# Minibinder mutations against a DprA winged helix domain

The target was a DprA winged helix domain-containing protein from an Acidobacteriota bacterium.

Target sequence: MRLALTPETGAESPGAQTASLFQEPSLSPHEKKIYKVLKADEAMHLDEIIEKLELELSSSEIFAAMFELELAGKVKQRPGKNFVRSFSLTCF

Starting binder sequence: PSPRELRAMAARILEVGLAVVRRGGSPELNREFIRLEMEAYDVVEQLPPRQKREVMALFVRAIREAMAEAARRRQ

Folding the sequences together gives this model.
Amino acid sequence: MRLALTPETGAESPGAQTASLFQEPSLSPHEKKIYKVLKADEAMHLDEIIEKLELELSSSEIFAAMFELELAGKVKQRPGKNFVRSFSLTCF
Amino acid sequence: PSPRELRAMAARILEVGLAVVRRGGSPELNREFIRLEMEAYDVVEQLPPRQKREVMALFVRAIREAMAEAARRRQ
Repeated sequence: MRLALTPETGAESPGAQTASLFQEPSLSPHEKKIYKVLKADEAMHLDEIIEKLELELSSSEIFAAMFELELAGKVKQRPGKNFVRSFSLTCF
Repeated sequence: PSPRELRAMAARILEVGLAVVRRGGSPELNREFIRLEMEAYDVVEQLPPRQKREVMALFVRAIREAMAEAARRRQ
């Protein structure tokens, strides 16, 4: 039995960057749930989005995911916290 | 809002979010967190397009950090 040694290269790799899947090109599971609730041609108010998903996602998960969807160009915010699906990745 | 005010808002979101996680929440604390998150959307809506993306990322980081603390405490 070893002295609990796993001699590896010293510090983390030089680019010690996250291998995070958070910034994937595809939608996260939470983002997919929100995206499915949204309509393609009709805006939905944030309150309704929260209401429809409150049994599945916490409000914090919804707030974070909605910002992330907007950053990815998948959702567009309309005045008054209304949101609609974006049809095109070129929607900026 | 100035960049300083926007950073302060992100810090406030994180502070309240962590308080909810660490203290188990309360009606008042939960309501305040939701209010701050809703206000974040109002603030972002008013920003110039270039600034919107940076600020959304800042606010997401704050919310996600609080959520990460919650996940660690469930471990």

All structures and changes in binding described here were predicted by computation, and none was measured.

## E37K, D42S and I63V

On binder helix 2, E37 hydrogen-bonded to target S60 and touched target F63, while D42 formed a salt bridge with target K81. On helix 3, I63 lay against target S60 and A64. The design ranked far worse than the parent sequence and could not be placed reliably on the target. Removing a salt bridge and trimming a hydrophobic side chain may both have contributed.

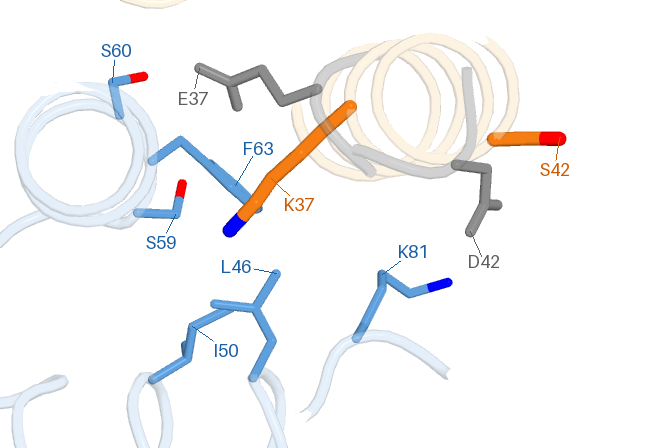
E37K and D42S overlaid on the parent's pose near target S60, F63 and K81, with old side chains gray, new ones orange and target residues blue. The close-ups each come from a single predicted structure, whose polar contacts are dashed; the text counts only contacts that most of the models share.

## E45D and R64Y

Binder E45 reached a target loop, touching P79 and hydrogen-bonding to the G80 backbone. Binder R64 touched target A64 and paired with E68. This pair ranked far worse, with no dependable binding mode. Aspartate may have been too short for the loop, and tyrosine could not supply arginine's charge.

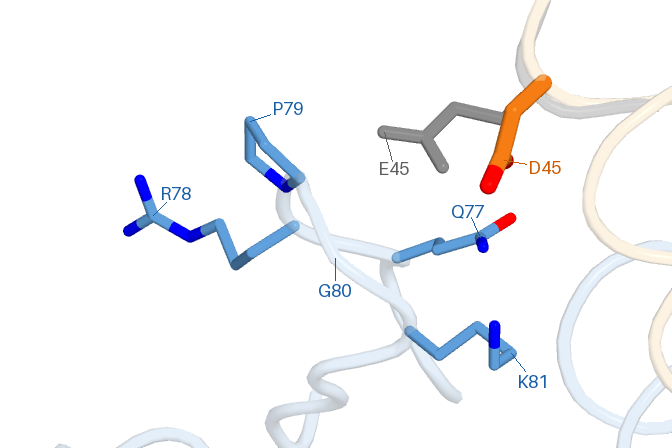
E45D overlaid on the parent's pose beside target P79, G80 and K81.

## I34L, Y41H and R64E

Binder I34 touched target F63, and R64 paired with target E68. Binder Y41 nestled among target L46, F63, M66, F67, K81 and F83, also making backbone hydrogen bonds. The result ranked far worse, and its placement was uncertain. Histidine probably filled that largely hydrophobic site poorly, and glutamate would be expected to repel target E68.

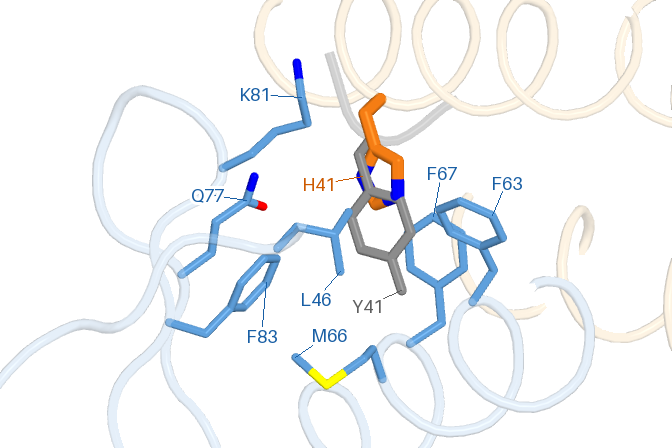
Y41H overlaid on the parent's pose among target L46, F63, F67 and F83.

## I34E, E37M and V44M

Along binder helix 2, I34 touched target F63, E37 contacted target S60 and F63, and V44 met target F67. The design ranked far better and became the parent sequence.

Binder E34 hydrogen-bonded to target S59, M37 spanned target F63 and F67, and M44 stayed on F67. Binder F33 also gained contact with target S59, S60 and F63, although M38, A40 and Y41 gave up some contacts. Flexible, nonpolar methionine plausibly suited the target's phenylalanines better than a carboxylate had, but no mutation was tested alone.

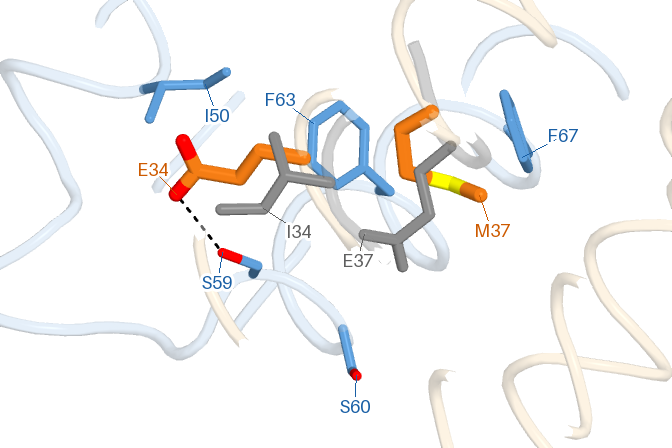
E37M and I34E with target S59, S60, F63 and F67.

## K52H and I63Y

In the new parent sequence, binder K52 formed a salt bridge with target E70 and a hydrogen bond with Q77. Binder I63 touched target S60, F63, A64 and F67. Changing both ranked far worse. H52 made no lasting contact, Y63 reached neither phenylalanine, and binder M44 came away from target F67. Histidine likely lacked lysine's reach and charge, while the rigid tyrosine may have fitted poorly.

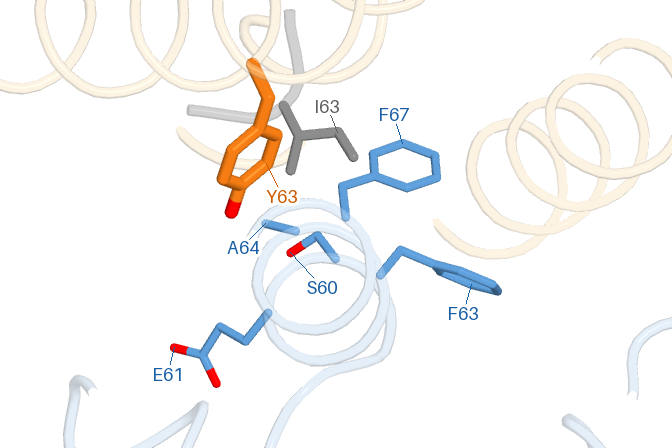
I63Y with target S60, F63, A64 and F67.

## Y41W, M56W and V60Y

All three binder residues bordered target F67. Y41 also touched target L46, F63, K81 and F83, M56 touched target E70 and L71, and V60 touched target A64 and E68. The design ranked far worse and yielded no trustworthy complex. Enlarging all three side chains may have overcrowded the space around F67.

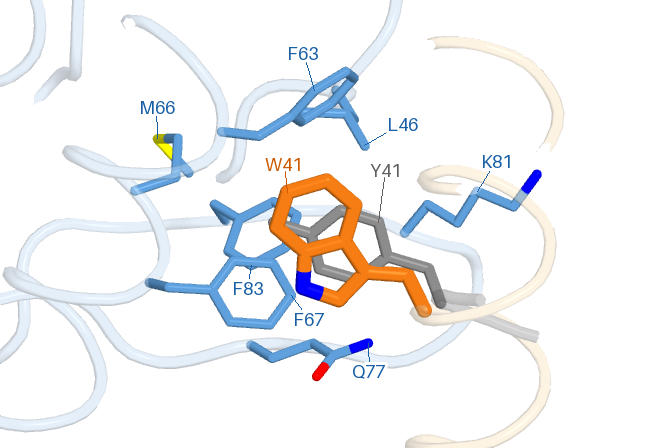
Y41W with target L46, F63, F67 and F83.

## Y41R, M44V and M56K

Binder Y41, M44 and M56 all met target F67, with Y41 extending to target F83 and M56 to target L71. This combination ranked far worse, and its position on the target was unresolved. Putting positive charges onto a hydrophobic surface while shortening residue 44 probably left that surface poorly covered.

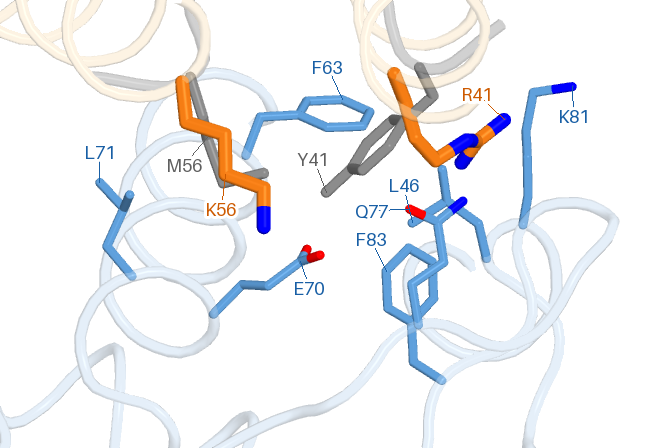
Y41R and M56K overlaid on the parent's pose near target F63, E70, L71 and F83.

## K52G and V60A

Binder K52 engaged target E70 and Q77, and V60 rested on target A64, F67 and E68. The design ranked worse. G52 had no stable contact, A60 kept only target F67, and neighboring binder R64 lost target A64. A new hydrogen bond from binder Y41 to target E70 apparently did not offset the missing salt bridge and thinner packing.

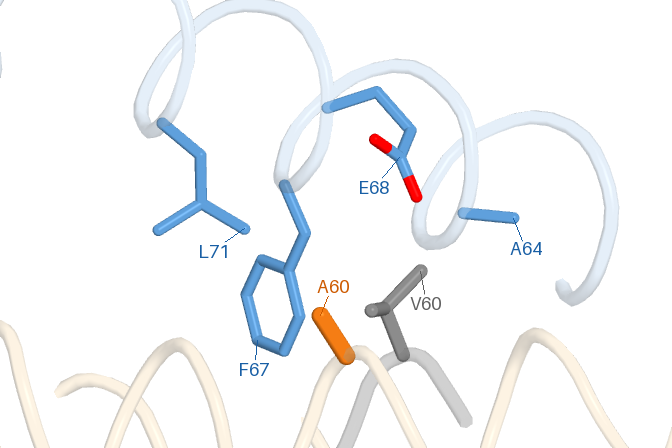
V60A with target A64, F67 and E68.

## F33L, K52S and A57E

Binder F33 covered target S59, S60 and F63, K52 paired with target E70 and Q77, and A57 only grazed target L71. Together the mutations ranked worse. L33 and E57 kept their predecessors' contacts, but S52 held neither partner, making it the likeliest cause. Packing also thinned at binder Y41, V60 and I63.

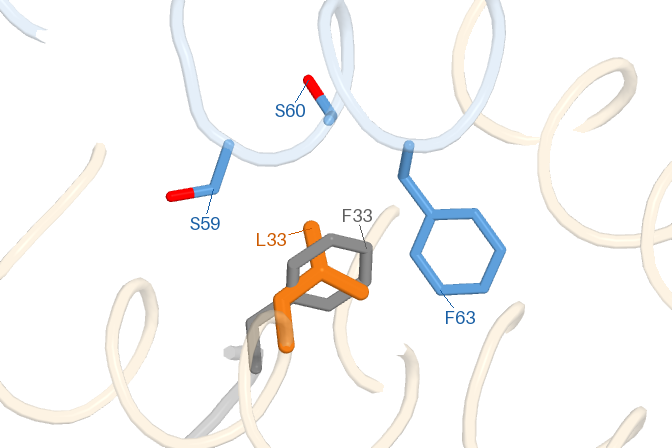
F33L with target S59, S60 and F63.

## M44V, K52R and M56K

Binder M44 touched target F67, K52 engaged target E70 and Q77, and M56 lay across target F67, E70 and L71. The outcome was a worse ranking. V44 and R52 made no persistent contacts, while K56 took over the salt bridge to target E70 and retained F67 and L71. Valine seemed too short in this design, and positive charge alone evidently did not reproduce K52's interactions.

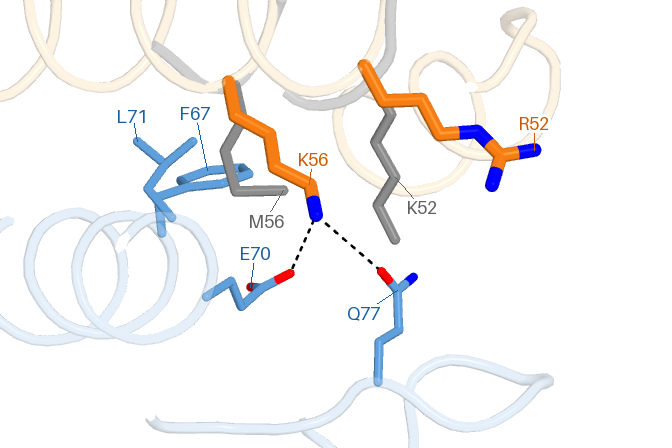
M56K and K52R with target F67, E70, L71 and Q77.

## R50E and M56K

Binder R50 had no regular partner on the target, whereas M56 covered target F67, E70 and L71. This design ranked far worse. E50 also stayed clear of the target. K56 paired with target E70 but left F67 and L71, and binder K52 lost its own bridge, suggesting that hydrophobic packing had been sacrificed merely to swap salt bridges. The contacts did not explain any effect of R50E.

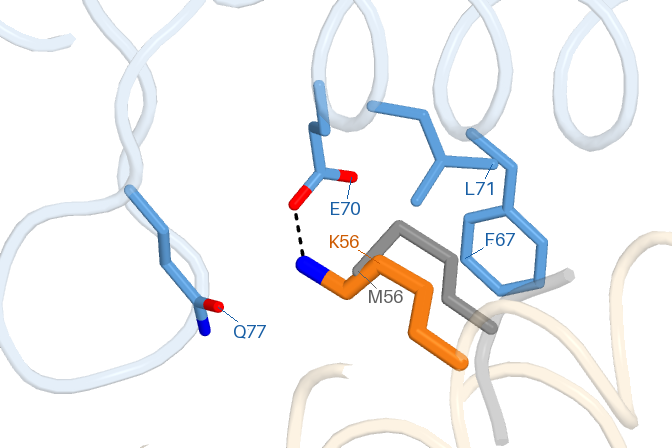
M56K with target F67, E70 and L71.

## V60A and I63M

Binder V60 touched target A64, F67 and E68, and I63 touched target S60, F63, A64 and F67. The pair ranked worse than the parent sequence. A60 again kept only target F67, and binder R64 again lost target A64. M63 preserved all but target S60, so the smaller residue at 60 seemed the more likely cause.

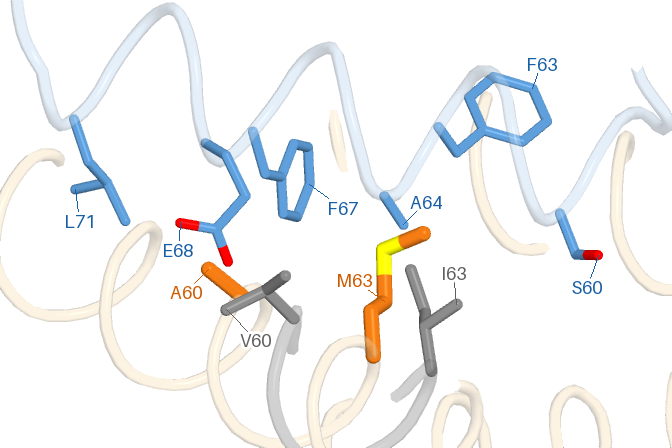
I63M and V60A with target S60, F63, A64, F67 and E68.

## M38V, F59W and I63G

Binder M38 touched target L46 and K81, F59 met target F67, and I63 lay along the target helix from S60 to F67. The design ranked far worse. V38 lost target L46, W59 stayed on target F67, and G63 made no sustained contact. Glycine probably left a gap and may have destabilized the binder helix.

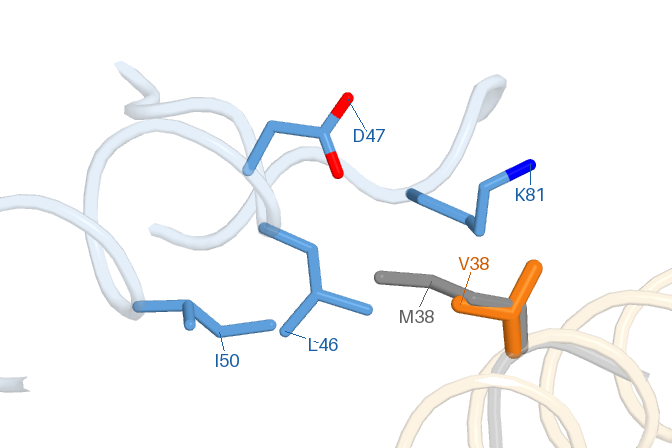
M38V with target L46, I50 and K81.

## F33H, Y41M and M44V

Binder F33 covered target S59, S60 and F63, Y41 occupied the site between target L46, F67 and F83, and M44 touched target F67. These mutations ranked far worse. H33 kept only target S60, M41 lost target F83, and V44 merely brushed target F67. Binder E34 also lost its hydrogen bond and sat near the like-charged target D47. Reduced hydrophobic coverage along helix 2 was a plausible explanation.

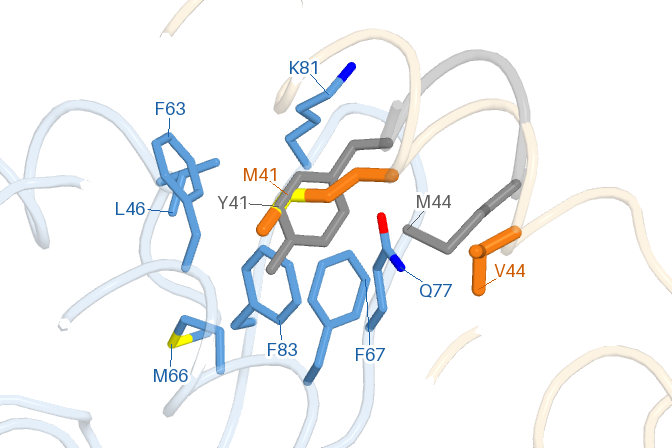
Y41M and M44V with target L46, F63, F67 and F83.

## F33Y, E34K and R53E

Binder F33 lay on target S59, S60 and F63, E34 hydrogen-bonded to target S59, and R53 touched target L71. The ranking was essentially unchanged, and the parent sequence was kept. Y33 added a hydrogen bond to target S60, K34 traded target S59 for a salt bridge with D47 and contact with I50, and E53 still touched target L71. Either these positions were tolerant or gains and losses cancelled.

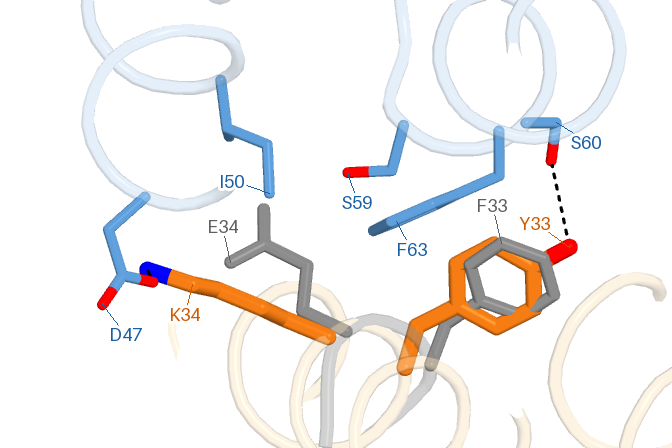
F33Y and E34K with target D47, I50, S59, S60 and F63.

## E34I and F59W

Binder E34, here returned to its starting isoleucine, had hydrogen-bonded to target S59, and F59 had touched target F67. The design ranked better and became the parent sequence.

I34 met target F63 as binder F33 withdrew from it, binder N30 took up a hydrogen bond to target S59, and W59 remained on target F67. More nonpolar surface against the phenylalanines may have helped, though the mutations were not separated. The result suggested that the methionines mattered more than I34E in the earlier gain, and that F59W was not the main problem alongside M38V and I63G.

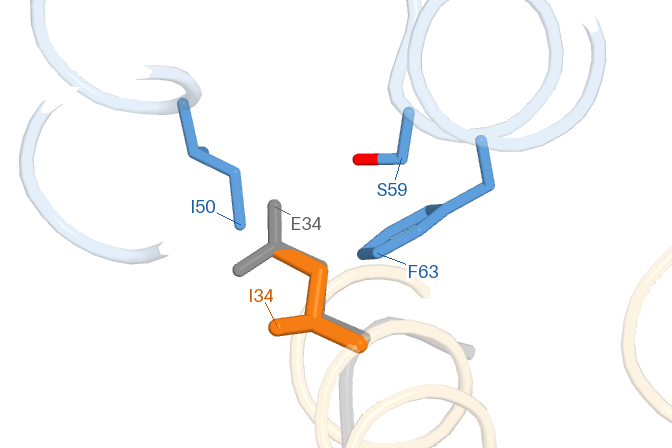
E34I with target I50, S59 and F63.

## S26G, N30D and M56K

Binder S26 sat in a loop without steady target contact, N30 hydrogen-bonded to target S59, and M56 covered target F67, E70 and L71. Against the updated parent sequence, the design ranked worse. G26 stayed away from the target and D30 kept the hydrogen bond. K56 retained its packing and paired with target E70, but binder K52 lost both E70 and Q77. The lysines probably competed for the same carboxylate.

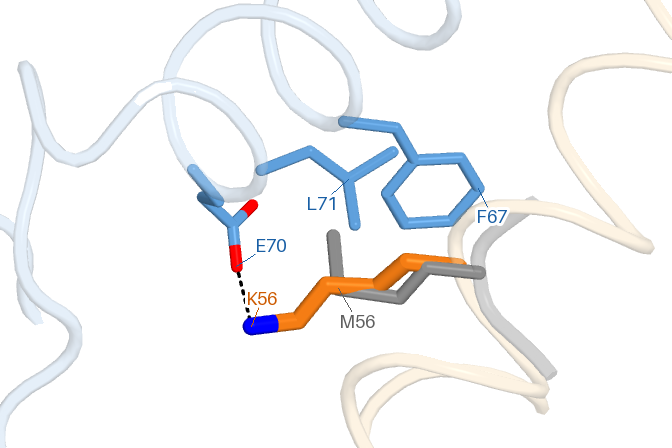
M56K with target F67, E70 and L71.

## What the predictions favor against this target

The best design came from the E34I and F59W step and differed from the start by E37M, V44M and F59W. It ranked far better than the starting binder, with a confidently predicted interface.

Final binder sequence: PSPRELRAMAARILEVGLAVVRRGGSPELNREFIRLMMEAYDVMEQLPPRQKREVMALWVRAIREAMAEAARRRQ

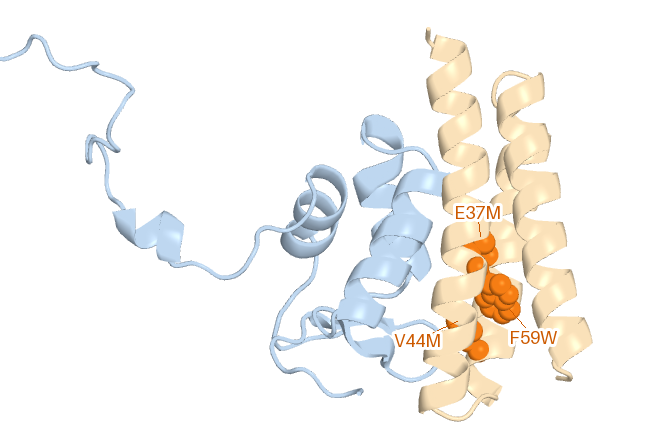
The final complex, with the target pale blue, the binder pale orange and side chains that differ from the start as orange spheres.

The predictions favored nonpolar coverage of target F63 and F67. On binder helix 2, that meant isoleucine at 34, methionines at 37 and 44, and tyrosine at 41, which also reached target L46 and F83. M38 added contact with target L46, and position 33 accommodated phenylalanine or tyrosine. On helix 3, it meant methionine at 56, an aromatic ring at 59, and branched aliphatic residues at 60 and 63.

Around this patch, the preferred design kept salt bridges from binder D42 to target K81, binder K52 to target E70, and binder R64 to target E68, plus a hydrogen bond from binder N30 to target S59.

The predictions argued against replacing binder Y41, K52 or I63, shortening residues 44 or 60, adding several bulky rings at once, or placing a competing lysine at 56. Every design changed several positions, so these preferences remain inferences from combined mutations.